# Substitutions in an antibody Fv modelled against ExbD

The starting design was an antibody Fv that sat with its VH loops against a helix and a neighbouring strand of the biopolymer transporter ExbD from Candidatus Desantisbacteria.

Target sequence: MITAPLMMQPIMEVKLPKAVTVEGEEKENITVTIAMNGKIAVNEKEVTWGNFPAELTERIKRSTDKFVIIRADENASHGEMLKVMRIARDAGAKKQTIATEQKTK

Starting design: VH: QVQLVQSGAEVKKPGASVKVSCKGSGYSIIDDVIHWVRQAPGQRLEWIGEILVVFALPRYNQKFKGRVTLTVDISASTAYMELSSLRSEDTAVYYCARTKEGLLQMDIWGQGTLVTVSS VL: DVVMTQSPLSLPVTPGEPASISCRSSQSLLSSSGEYLLNWYLQKPGQSPQLLIYGASNRYSGVPDRFSGSGSGTDFTLKISRVEAEDVGVYYCMQHLHSPYTFGQGTKVEIK

Predicted starting complex, target first:
């Protein structure tokens, strides 16, 4: 049975920065998504900036790898990326990286 | 104490490139966004771009159309801006400035580097 | 690009009197977190810009309380309740919500 909450939890649309390298260290990753308008999500769950630290901390606590991937729109504020990175480090993240779009050819 | 110290003034010919350095003094820039801003004589301040130091991730003002490259050397606590294909209109004082976590934008500025482009 | 328009561009003042500088943006500067991403800077003669006001209305650490900022949406104001000799220089507003970040033309404040 497919529930309405799953169908009403769309992936936040972001345009990823391009890079020449590929990060392939993802497993049961915790993904933080930052849209260019400043909206933020943990995995597929949109949260407020007020709730974000608690949501992220809970997910890091349950995670074995404690690995955080940041999916930020290429036009999202770098200051907001810094804030997310500090919150993740304080919550016990052991490794953080950014999601990039692999450069073809 | 906490300062951004830039390299000295440069005189360049049209078509050349310039690379300006911006070193964190009294602290490490690893947790910063470093911005680059220029000011031509009698003109407003103009944002060139920024680099998220920890990931060496730059973002550029499209106006510079691939003429600018922002890089960092984390071990030296130094950010760099390279501007290529220089024109006389690029004559300006070039500043670096940092954003440290949160809502502040460009709270600490370097002393500025005059780049003069003349034939 | 978001256009930032300052008024006036030149502001001669008598020491001890108030000054008011207007800044208008071509787009709203309200972020999704409910903050206005608008800063004010002072560039004193021969110096780098220094931050005065962030978030439209918050004084940066060490800035005298004669400086205040206000405004919302697209219209913002910097006020100096009593201008002092050390306040001379060029004042800039800057928006940092929309890339590329943009500055106003500057307002030159002089003591007459």
């Amino acid at each position: 049975m497919i529930t309405a909450p799953l169908m009403m939890q769309p992936i936040m649309e972001v345009k990823l920065p391009k890079a020449v390298t590929v990060e392939g260290e993802e497993k049961e990753n915790i993904t933080v998504t930052i849209a260019m308008n400043g909206k933020i999500a943990v995995n597929e769950k949109e949260v407020t900036w007020g709730n974000f630290p608690a949501e992220l901390t809970e997910r890091i606590k349950r995670s074995t790898d404690k690995f955080v991937i940041i999916r930020a729109d290429e036009n999202a504020s770098h200051g907001e990326m810094l804030k997310v990175m500090r919150i993740a480090r304080d919550a016990g993240a052991k490794k953080q990286t950014i999601a990039t779009e692999q450069k073809t050819k | 104490q906490v300062q951004l110290v830039q390299s000295g003034a440069e005189v360049k010919k049209p078509g050349a490139s310039v690379k300006v350095s911006c070193k964190g003094s009294g602290y490490s820039i690893i947790d910063d966004v470093i911005h680059w801003v220029r000011q031509a004589p009698g003109q407003r301040l103009e944002w060139i771009g920024e680099i998220l130091v920890v990931f060496a991730l730059p973002r550029y003002n499209q106006k510079f159309k691939g003429r600018v490259t922002l890089t960092v050397d984390i071990s030296a606590s130094t950010a760099y801006m390279e501007l290529s294909s220089l024109r006389s209109e690029d004559t300006a004082v070039y500043y670096c400035a940092r954003t440290k976590e949160g809502l502040l934008q460009m709270d600490i500025w370097g002393q500025g580097t005059l780049v003069t482009v003349s034939s | 690009d978001v256009v930032m328009t300052q008024s006036p561009l030149s502001l001669p003042v008598t020491p001890g009197e108030p000054a008011s500088i207007s800044c208008r943006s071509s787009q709203s500067l309200l972020s999704s977190s409910g903050e206005y991403l608008l800063n004010w800077y002072l560039q004193k003669p021969g110096q780098s810009p220094q931050l005065l006001i962030y978030g439209a209305s918050n004084r940066y650490s060490g800035v005298p309380d004669r400086f205040s900022g206000s405004g919302s949406g697209t219209d913002f104001t910097l006020k100096i309740s009593r201008v002092e000799a050390e306040d001379v220089g060029v004042y800039y507003c800057m928006q940092h919500l929309h890339s590329p970040y943009t500055f106003g033309q500057g307002t030159k404040v002089e003591i007459k």

Numbering runs sequentially along each chain. Binder residues are marked VH or VL, and unmarked residues belong to the target.

VH Glu50, VH Leu57 and VH Arg59 gathered around target His78, while VH Val33 and VH Leu52 covered Leu82. VH Phe55 lay between Met85 and the strand from Gln96 to Ile98, and VH Asp31 paired with Arg89. VL Ser32 and VL Ser33 touched Gly38 and Trp49, respectively.

Every structure and effect described here comes from a computed prediction of the interface, not from measurement. Each trial was compared with the baseline, the best design up to that point.

## Trial 1: VH R59T

VH Arg59 lay against His78 and hydrogen-bonded to the backbone of Asn75 and Ala76. With threonine there, the design was predicted to bind worse. It could not be placed reliably, but threonine is probably too short to reach that loop.

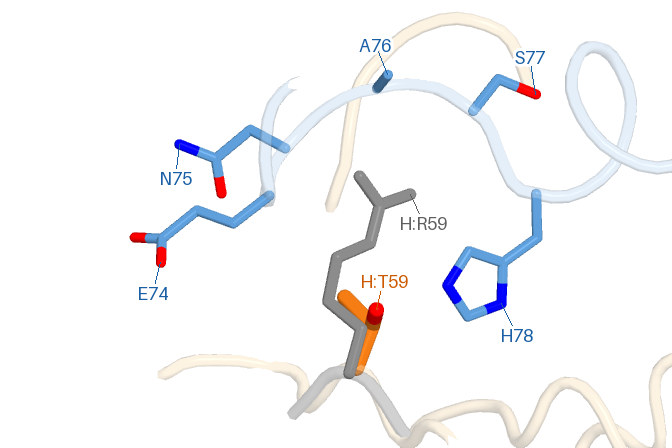
VH R59T near target Asn75, Ala76 and His78, with the old side chain gray, the new one orange and target residues blue. The close-ups each come from a single predicted structure, whose polar contacts are dashed; the description keeps to bonds found in a majority of the models.

## Trial 2: VH L57N / VL Y101R

VH Leu57 rested on His78, and VL Tyr101 grazed Ser77. Substituting asparagine and arginine gave a poorer predicted binder of uncertain orientation. Lost hydrophobic surface may have mattered at either position.

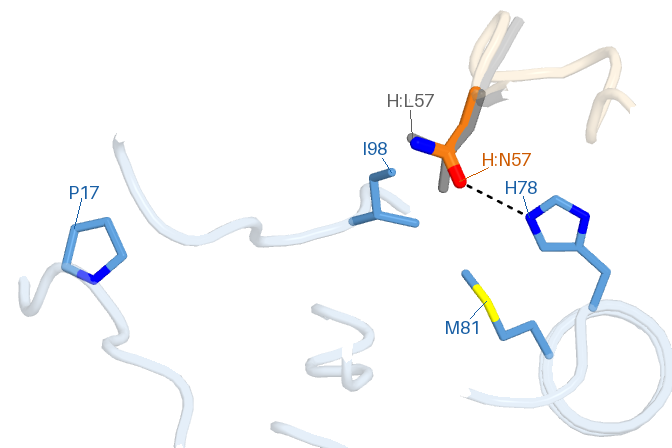
VH L57N beside target His78, Met81 and Ile98.

## Trial 3: VH V33I

VH Val33 touched Leu82. Lengthening it to isoleucine left predicted binding about the same, and valine stayed. Isoleucine also reached His78, and VH Arg59 bonded to the Glu74 backbone, so the extra carbon apparently fitted without benefit.

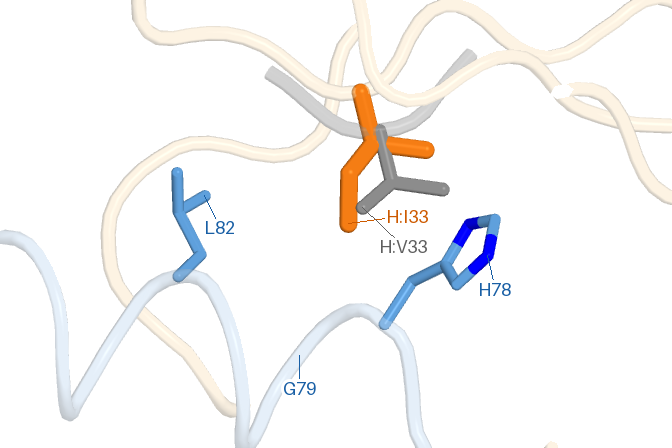
VH V33I with target His78, Gly79 and Leu82.

## Trial 4: VH L57K / VH E101M

Lysine replaced VH Leu57, which touched His78, and methionine replaced VH Glu101, which touched Arg86. The pair was predicted to bind far worse, and no dependable arrangement emerged. Burying a lysine charge could be costly, but this trial did not separate the substitutions.

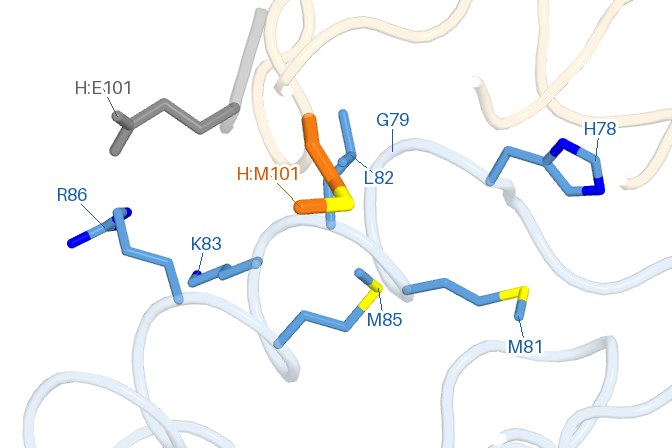
VH E101M, laid onto the earlier design's pose, near target Leu82, Met85 and Arg86.

## Trial 5: VH L52V

VH Leu52, in contact with Leu82, was shortened to valine. The result was a far poorer predicted binder with no settled position on the target. Valine is also hydrophobic, which suggests that leucine's reach and shape mattered.

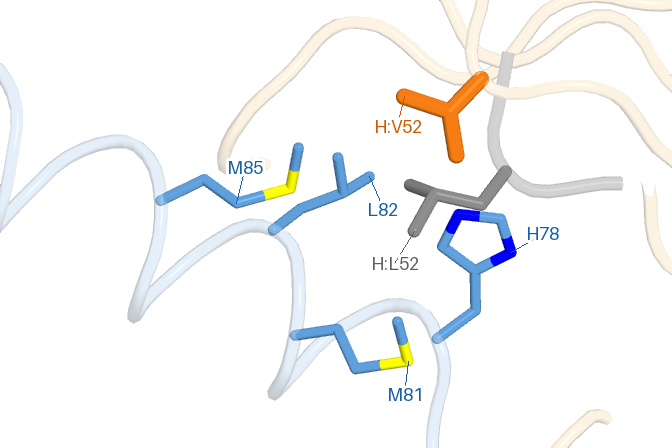
VH L52V facing target His78, Met81, Leu82 and Met85.

## Trial 6: VH G102E

VH Gly102 had no consistent target contact. Glutamate there made a far better predicted binder, which became the baseline.

The new side chain lay against Gly79 and Glu80 and formed a salt bridge with Lys83, an attraction that presumably outweighed repulsion from Glu80. Elsewhere, VH Leu57 gained contact with Met81, and VH Glu101 stopped packing against Arg86.

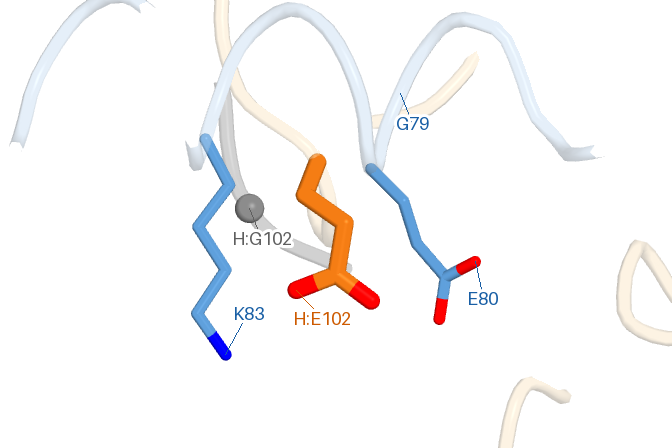
VH G102E beside target Gly79, Glu80 and Lys83.

## Trial 7: VL S33N

VL Ser33, which touched Trp49, became asparagine. This variant was predicted to bind worse. The Trp49 contact survived, but VH Glu102 exchanged its Lys83 salt bridge for hydrogen bonds to Ser77 and the Glu80 backbone, possibly an unfavorable trade.

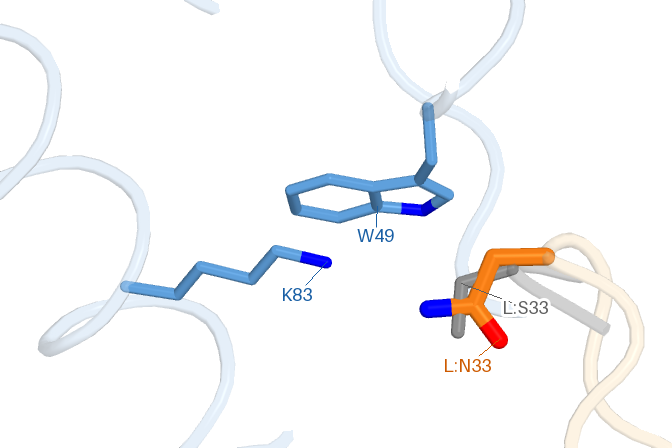
VL S33N with target Trp49 and Lys83.

## Trial 8: VH E101M / VL S32A

In the baseline, VH Glu101 formed a salt bridge with Arg86, while VL Ser32 hydrogen-bonded to Trp49 and the Gly38 backbone. With methionine and alanine in their places, the design was predicted to bind better, and both were carried forward.

Methionine spread across Leu82, Met85, Arg86 and Arg89, its backbone bonding to Arg86. Alanine simply rested on Gly38. VH Leu52 gained Met85, VH Leu104 gained Leu82, and VH Glu102 left Gly79 and the like-charged Glu80. Broader nonpolar coverage of the helix is a plausible cause, although neither substitution was tested alone.

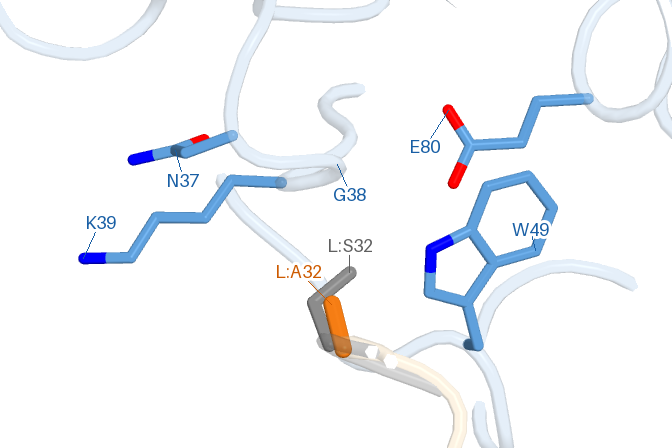
VL S32A near target Gly38 and Trp49.

## Trial 9: VH S28T / VL Y101L

VH Ser28 made no lasting target contact, and VL Tyr101 only brushed Ser77. Changing them to threonine and leucine produced a far poorer predicted binder.

Neither new residue engaged the target. However, VH Glu50 lost a hydrogen bond to the His78 backbone, VH Leu57 lost Met81, and VH Met101 lost its bond to Arg86. One of the original residues may have supported the binding loops indirectly.

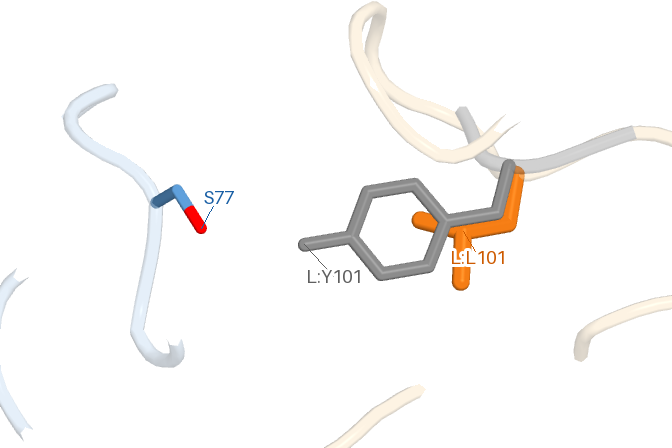
VL Y101L beside target Ser77.

## Trial 10: VH L52H / VH R59K

VH Leu52 now covered His78, Met81 and Met85, while VH Arg59 touched Asn75 and His78 and bonded to the Ala76 backbone. The variant carrying histidine and lysine was predicted to bind far worse, and its placement was unresolved. Histidine may be too polar for that patch, and lysine lacks arginine's broad hydrogen-bonding group. Either could be responsible.

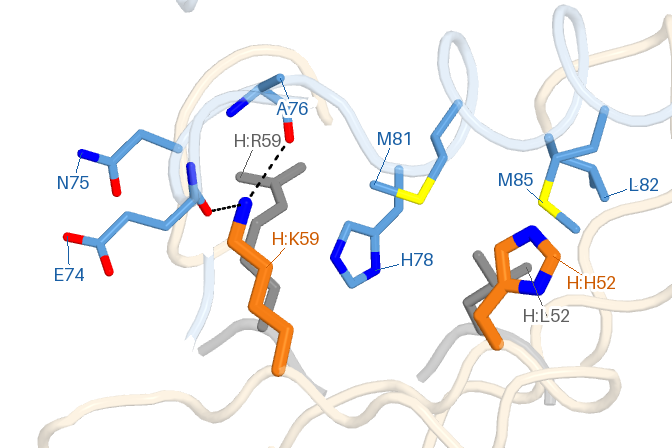
VH L52H / VH R59K among target Asn75, Ala76, His78, Met81 and Met85.

## Trial 11: VH E50S

VH Glu50 pressed against His78 and hydrogen-bonded to its backbone. Serine gave a better predicted binder and entered the baseline.

It hydrogen-bonded to His78, while VH Arg59 gained bonds to the backbone of Asp73 and Glu74. Some contacts lapsed, including VH Leu57 packing against His78. Removing a bulky negative neighbour may have freed the arginine to engage the target loop.

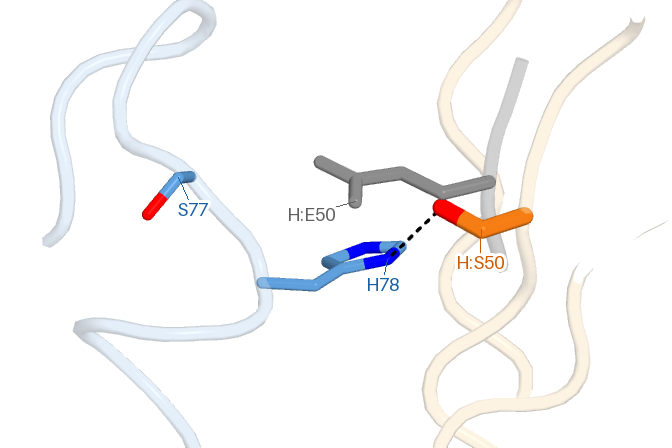
VH E50S with target Ser77 and His78.

## Trial 12: VH V33T

VH Val33 lay against His78 and Leu82. With the similarly shaped threonine, the design was predicted to bind worse. Threonine kept only His78, and VH Leu104 lost Arg86. A hydroxyl probably suited the nonpolar Leu82 less well than a methyl group did.

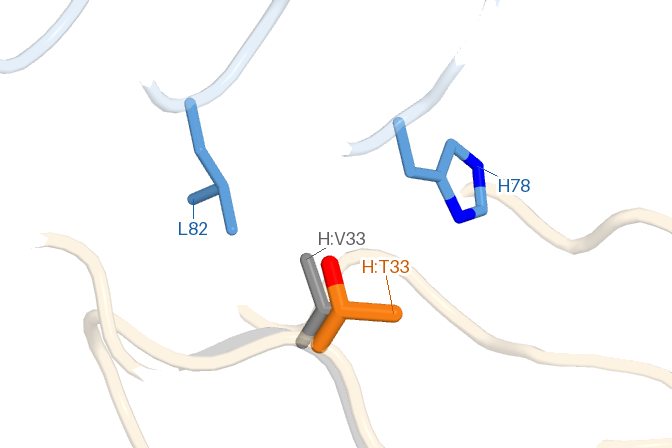
VH V33T facing target His78 and Leu82.

## Trial 13: VH V33Y

The same VH valine, over His78 and Leu82, was next replaced by tyrosine. This was a far poorer predicted binder. The ring touched both residues and Met81, but VH Leu52 lost His78, and VH Leu57 lost Met81 and its bond to His78. Despite other new contacts to His78, the ring seems to have crowded out its neighbours.

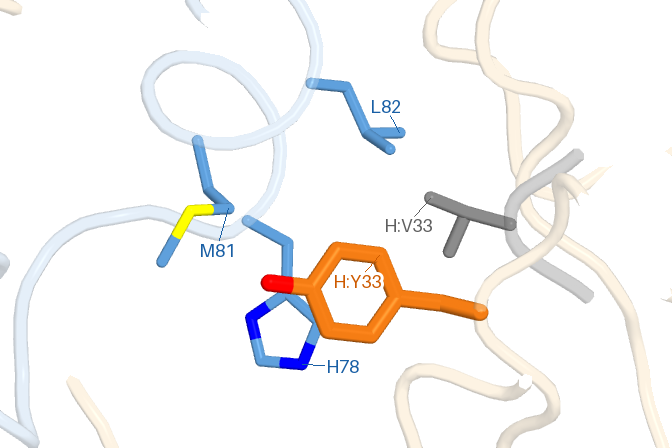
VH V33Y against target His78, Met81 and Leu82.

## Trial 14: VH R59E

VH Arg59 bonded to the backbone of Asp73, Glu74 and Ala76 and leaned on His78. Reversing its charge yielded a poorer predicted binder. Glutamate touched His78 and bonded to its backbone but lost the loop, likely because a carboxylate cannot donate hydrogen bonds to carbonyls.

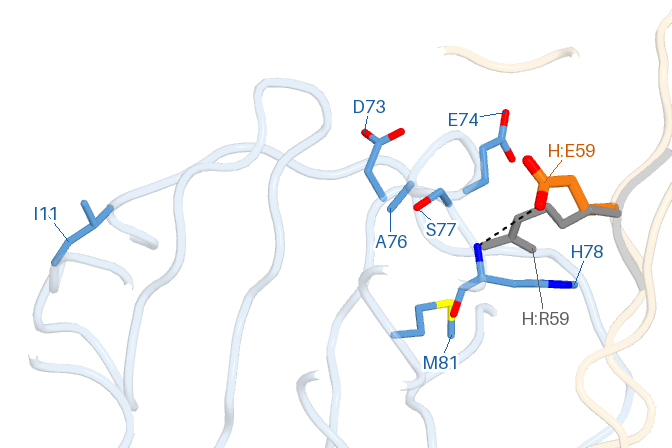
VH R59E near target Asp73, Glu74, Ala76 and His78.

## Trial 15: VH D31Q

VH Asp31 formed a salt bridge with Arg89. The glutamine variant was predicted to bind about equally well and was not kept. Glutamine touched Thr3 instead, and VH Met101 regained its backbone bond to Arg86, so the salt bridge appeared dispensable.

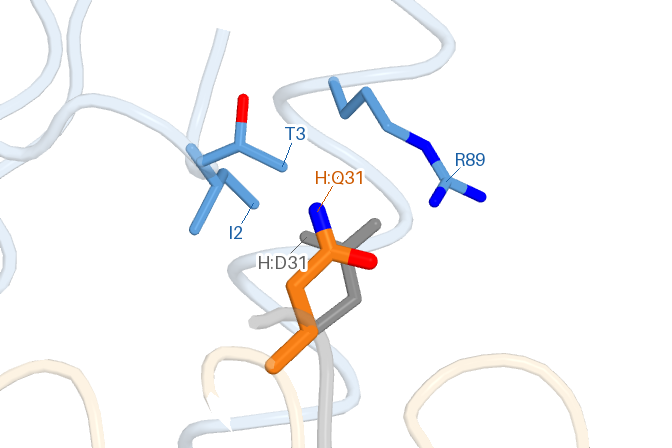
VH D31Q with target Ile2, Thr3 and Arg89.

## Trial 16: VH R59Y

Tyrosine replaced VH Arg59, the partner of Asp73, Glu74, Ala76 and His78. The design was predicted to bind far worse and had no reliable pose. A rigid ring presumably could not reproduce arginine's bonds along the loop.

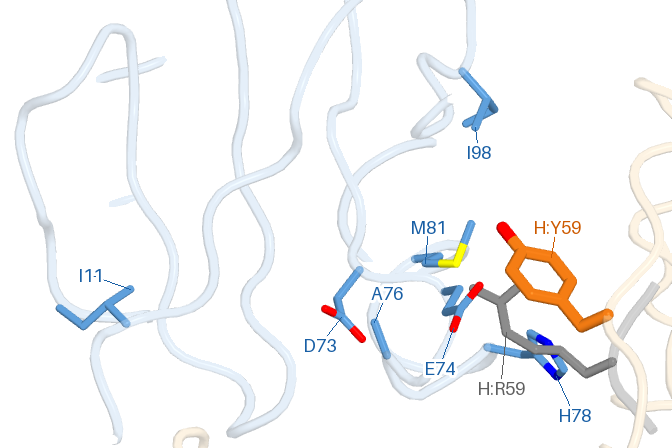
VH R59Y beside target Asp73, Glu74, Ala76 and His78.

## Trial 17: VH D31E

VH Asp31, paired with Arg89, was lengthened to glutamate. Predicted binding was essentially unchanged, and the baseline stood. The salt bridge persisted and VH Met101 again bonded to Arg86, consistent with a tolerant position.

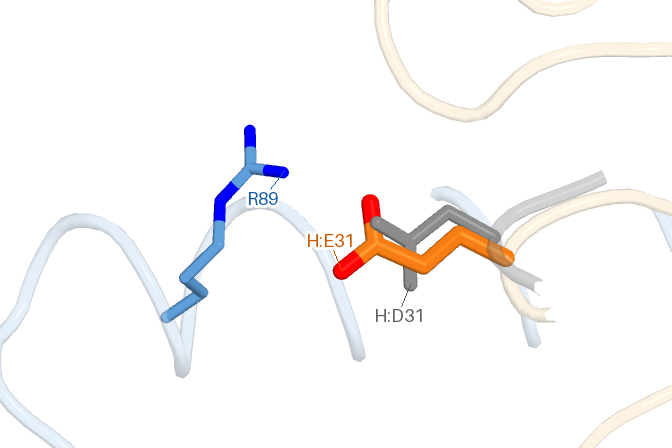
VH D31E next to target Arg89.

## Trial 18: VH P58Y

VH Pro58 made only glancing contact with His78. Tyrosine in its place gave a poorer predicted binder. That contact stayed marginal, VH Met101 regained its Arg86 bond, and VH Asp31 lost its salt bridge. Since that bridge had seemed dispensable, the contacts do not explain the result; proline may have helped shape the loop.

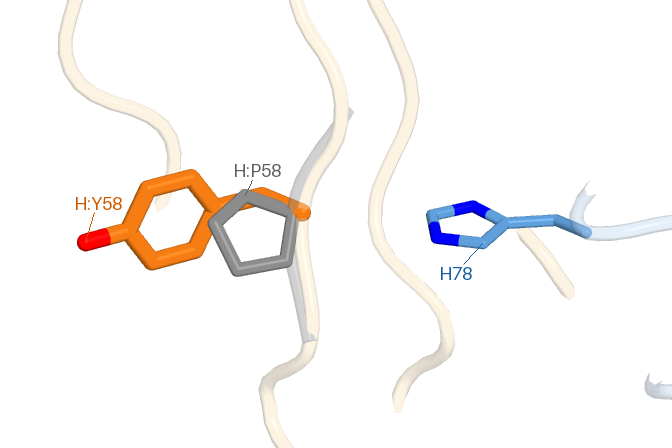
VH P58Y near target His78.

## The final design and what the target favors

The best design was the baseline from trial 11, carrying VH E50S / VH E101M / VH G102E / VL S32A. It was a far better predicted binder than the start, with a confidently modelled interface.

Final design: VH: QVQLVQSGAEVKKPGASVKVSCKGSGYSIIDDVIHWVRQAPGQRLEWIGSILVVFALPRYNQKFKGRVTLTVDISASTAYMELSSLRSEDTAVYYCARTKMELLQMDIWGQGTLVTVSS VL: DVVMTQSPLSLPVTPGEPASISCRSSQSLLSASGEYLLNWYLQKPGQSPQLLIYGASNRYSGVPDRFSGSGSGTDFTLKISRVEAEDVGVYYCMQHLHSPYTFGQGTKVEIK

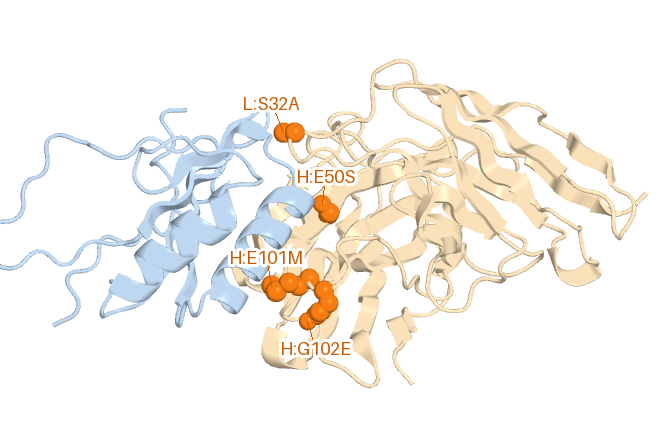
The final complex, with the target pale blue, the binder pale orange and side chains that differ from the start as orange spheres.

The predictions favored hydrophobic coverage of the target helix from His78 to Arg89. VH 33 suited valine or isoleucine, and VH 52 suited leucine. VH Leu57 and the unvaried VH Phe55 extended this surface to Ile98. VH Met101 covered the far end of the helix, although its gain came together with VL Ala32.

Around this patch, the predictions favored arginine at VH 59 for the target loop backbone, a small serine at VH 50 beside His78, and serine at VL 33 by Trp49. Glutamate at VH 102 brought the largest gain, though in the final model it kept only a backbone bond to Arg86, and Lys83 bonded to VL Ser33. VH 31 accepted either acid or glutamine.

The changes to avoid, by these predictions, were a polar or bulky residue at VH 33, a shorter one at VH 52, and replacement of VH Pro58 or VH Arg59. Polar residues at VH 57 and substitutions of VL Tyr101 were also disfavored, but were tested only alongside other changes.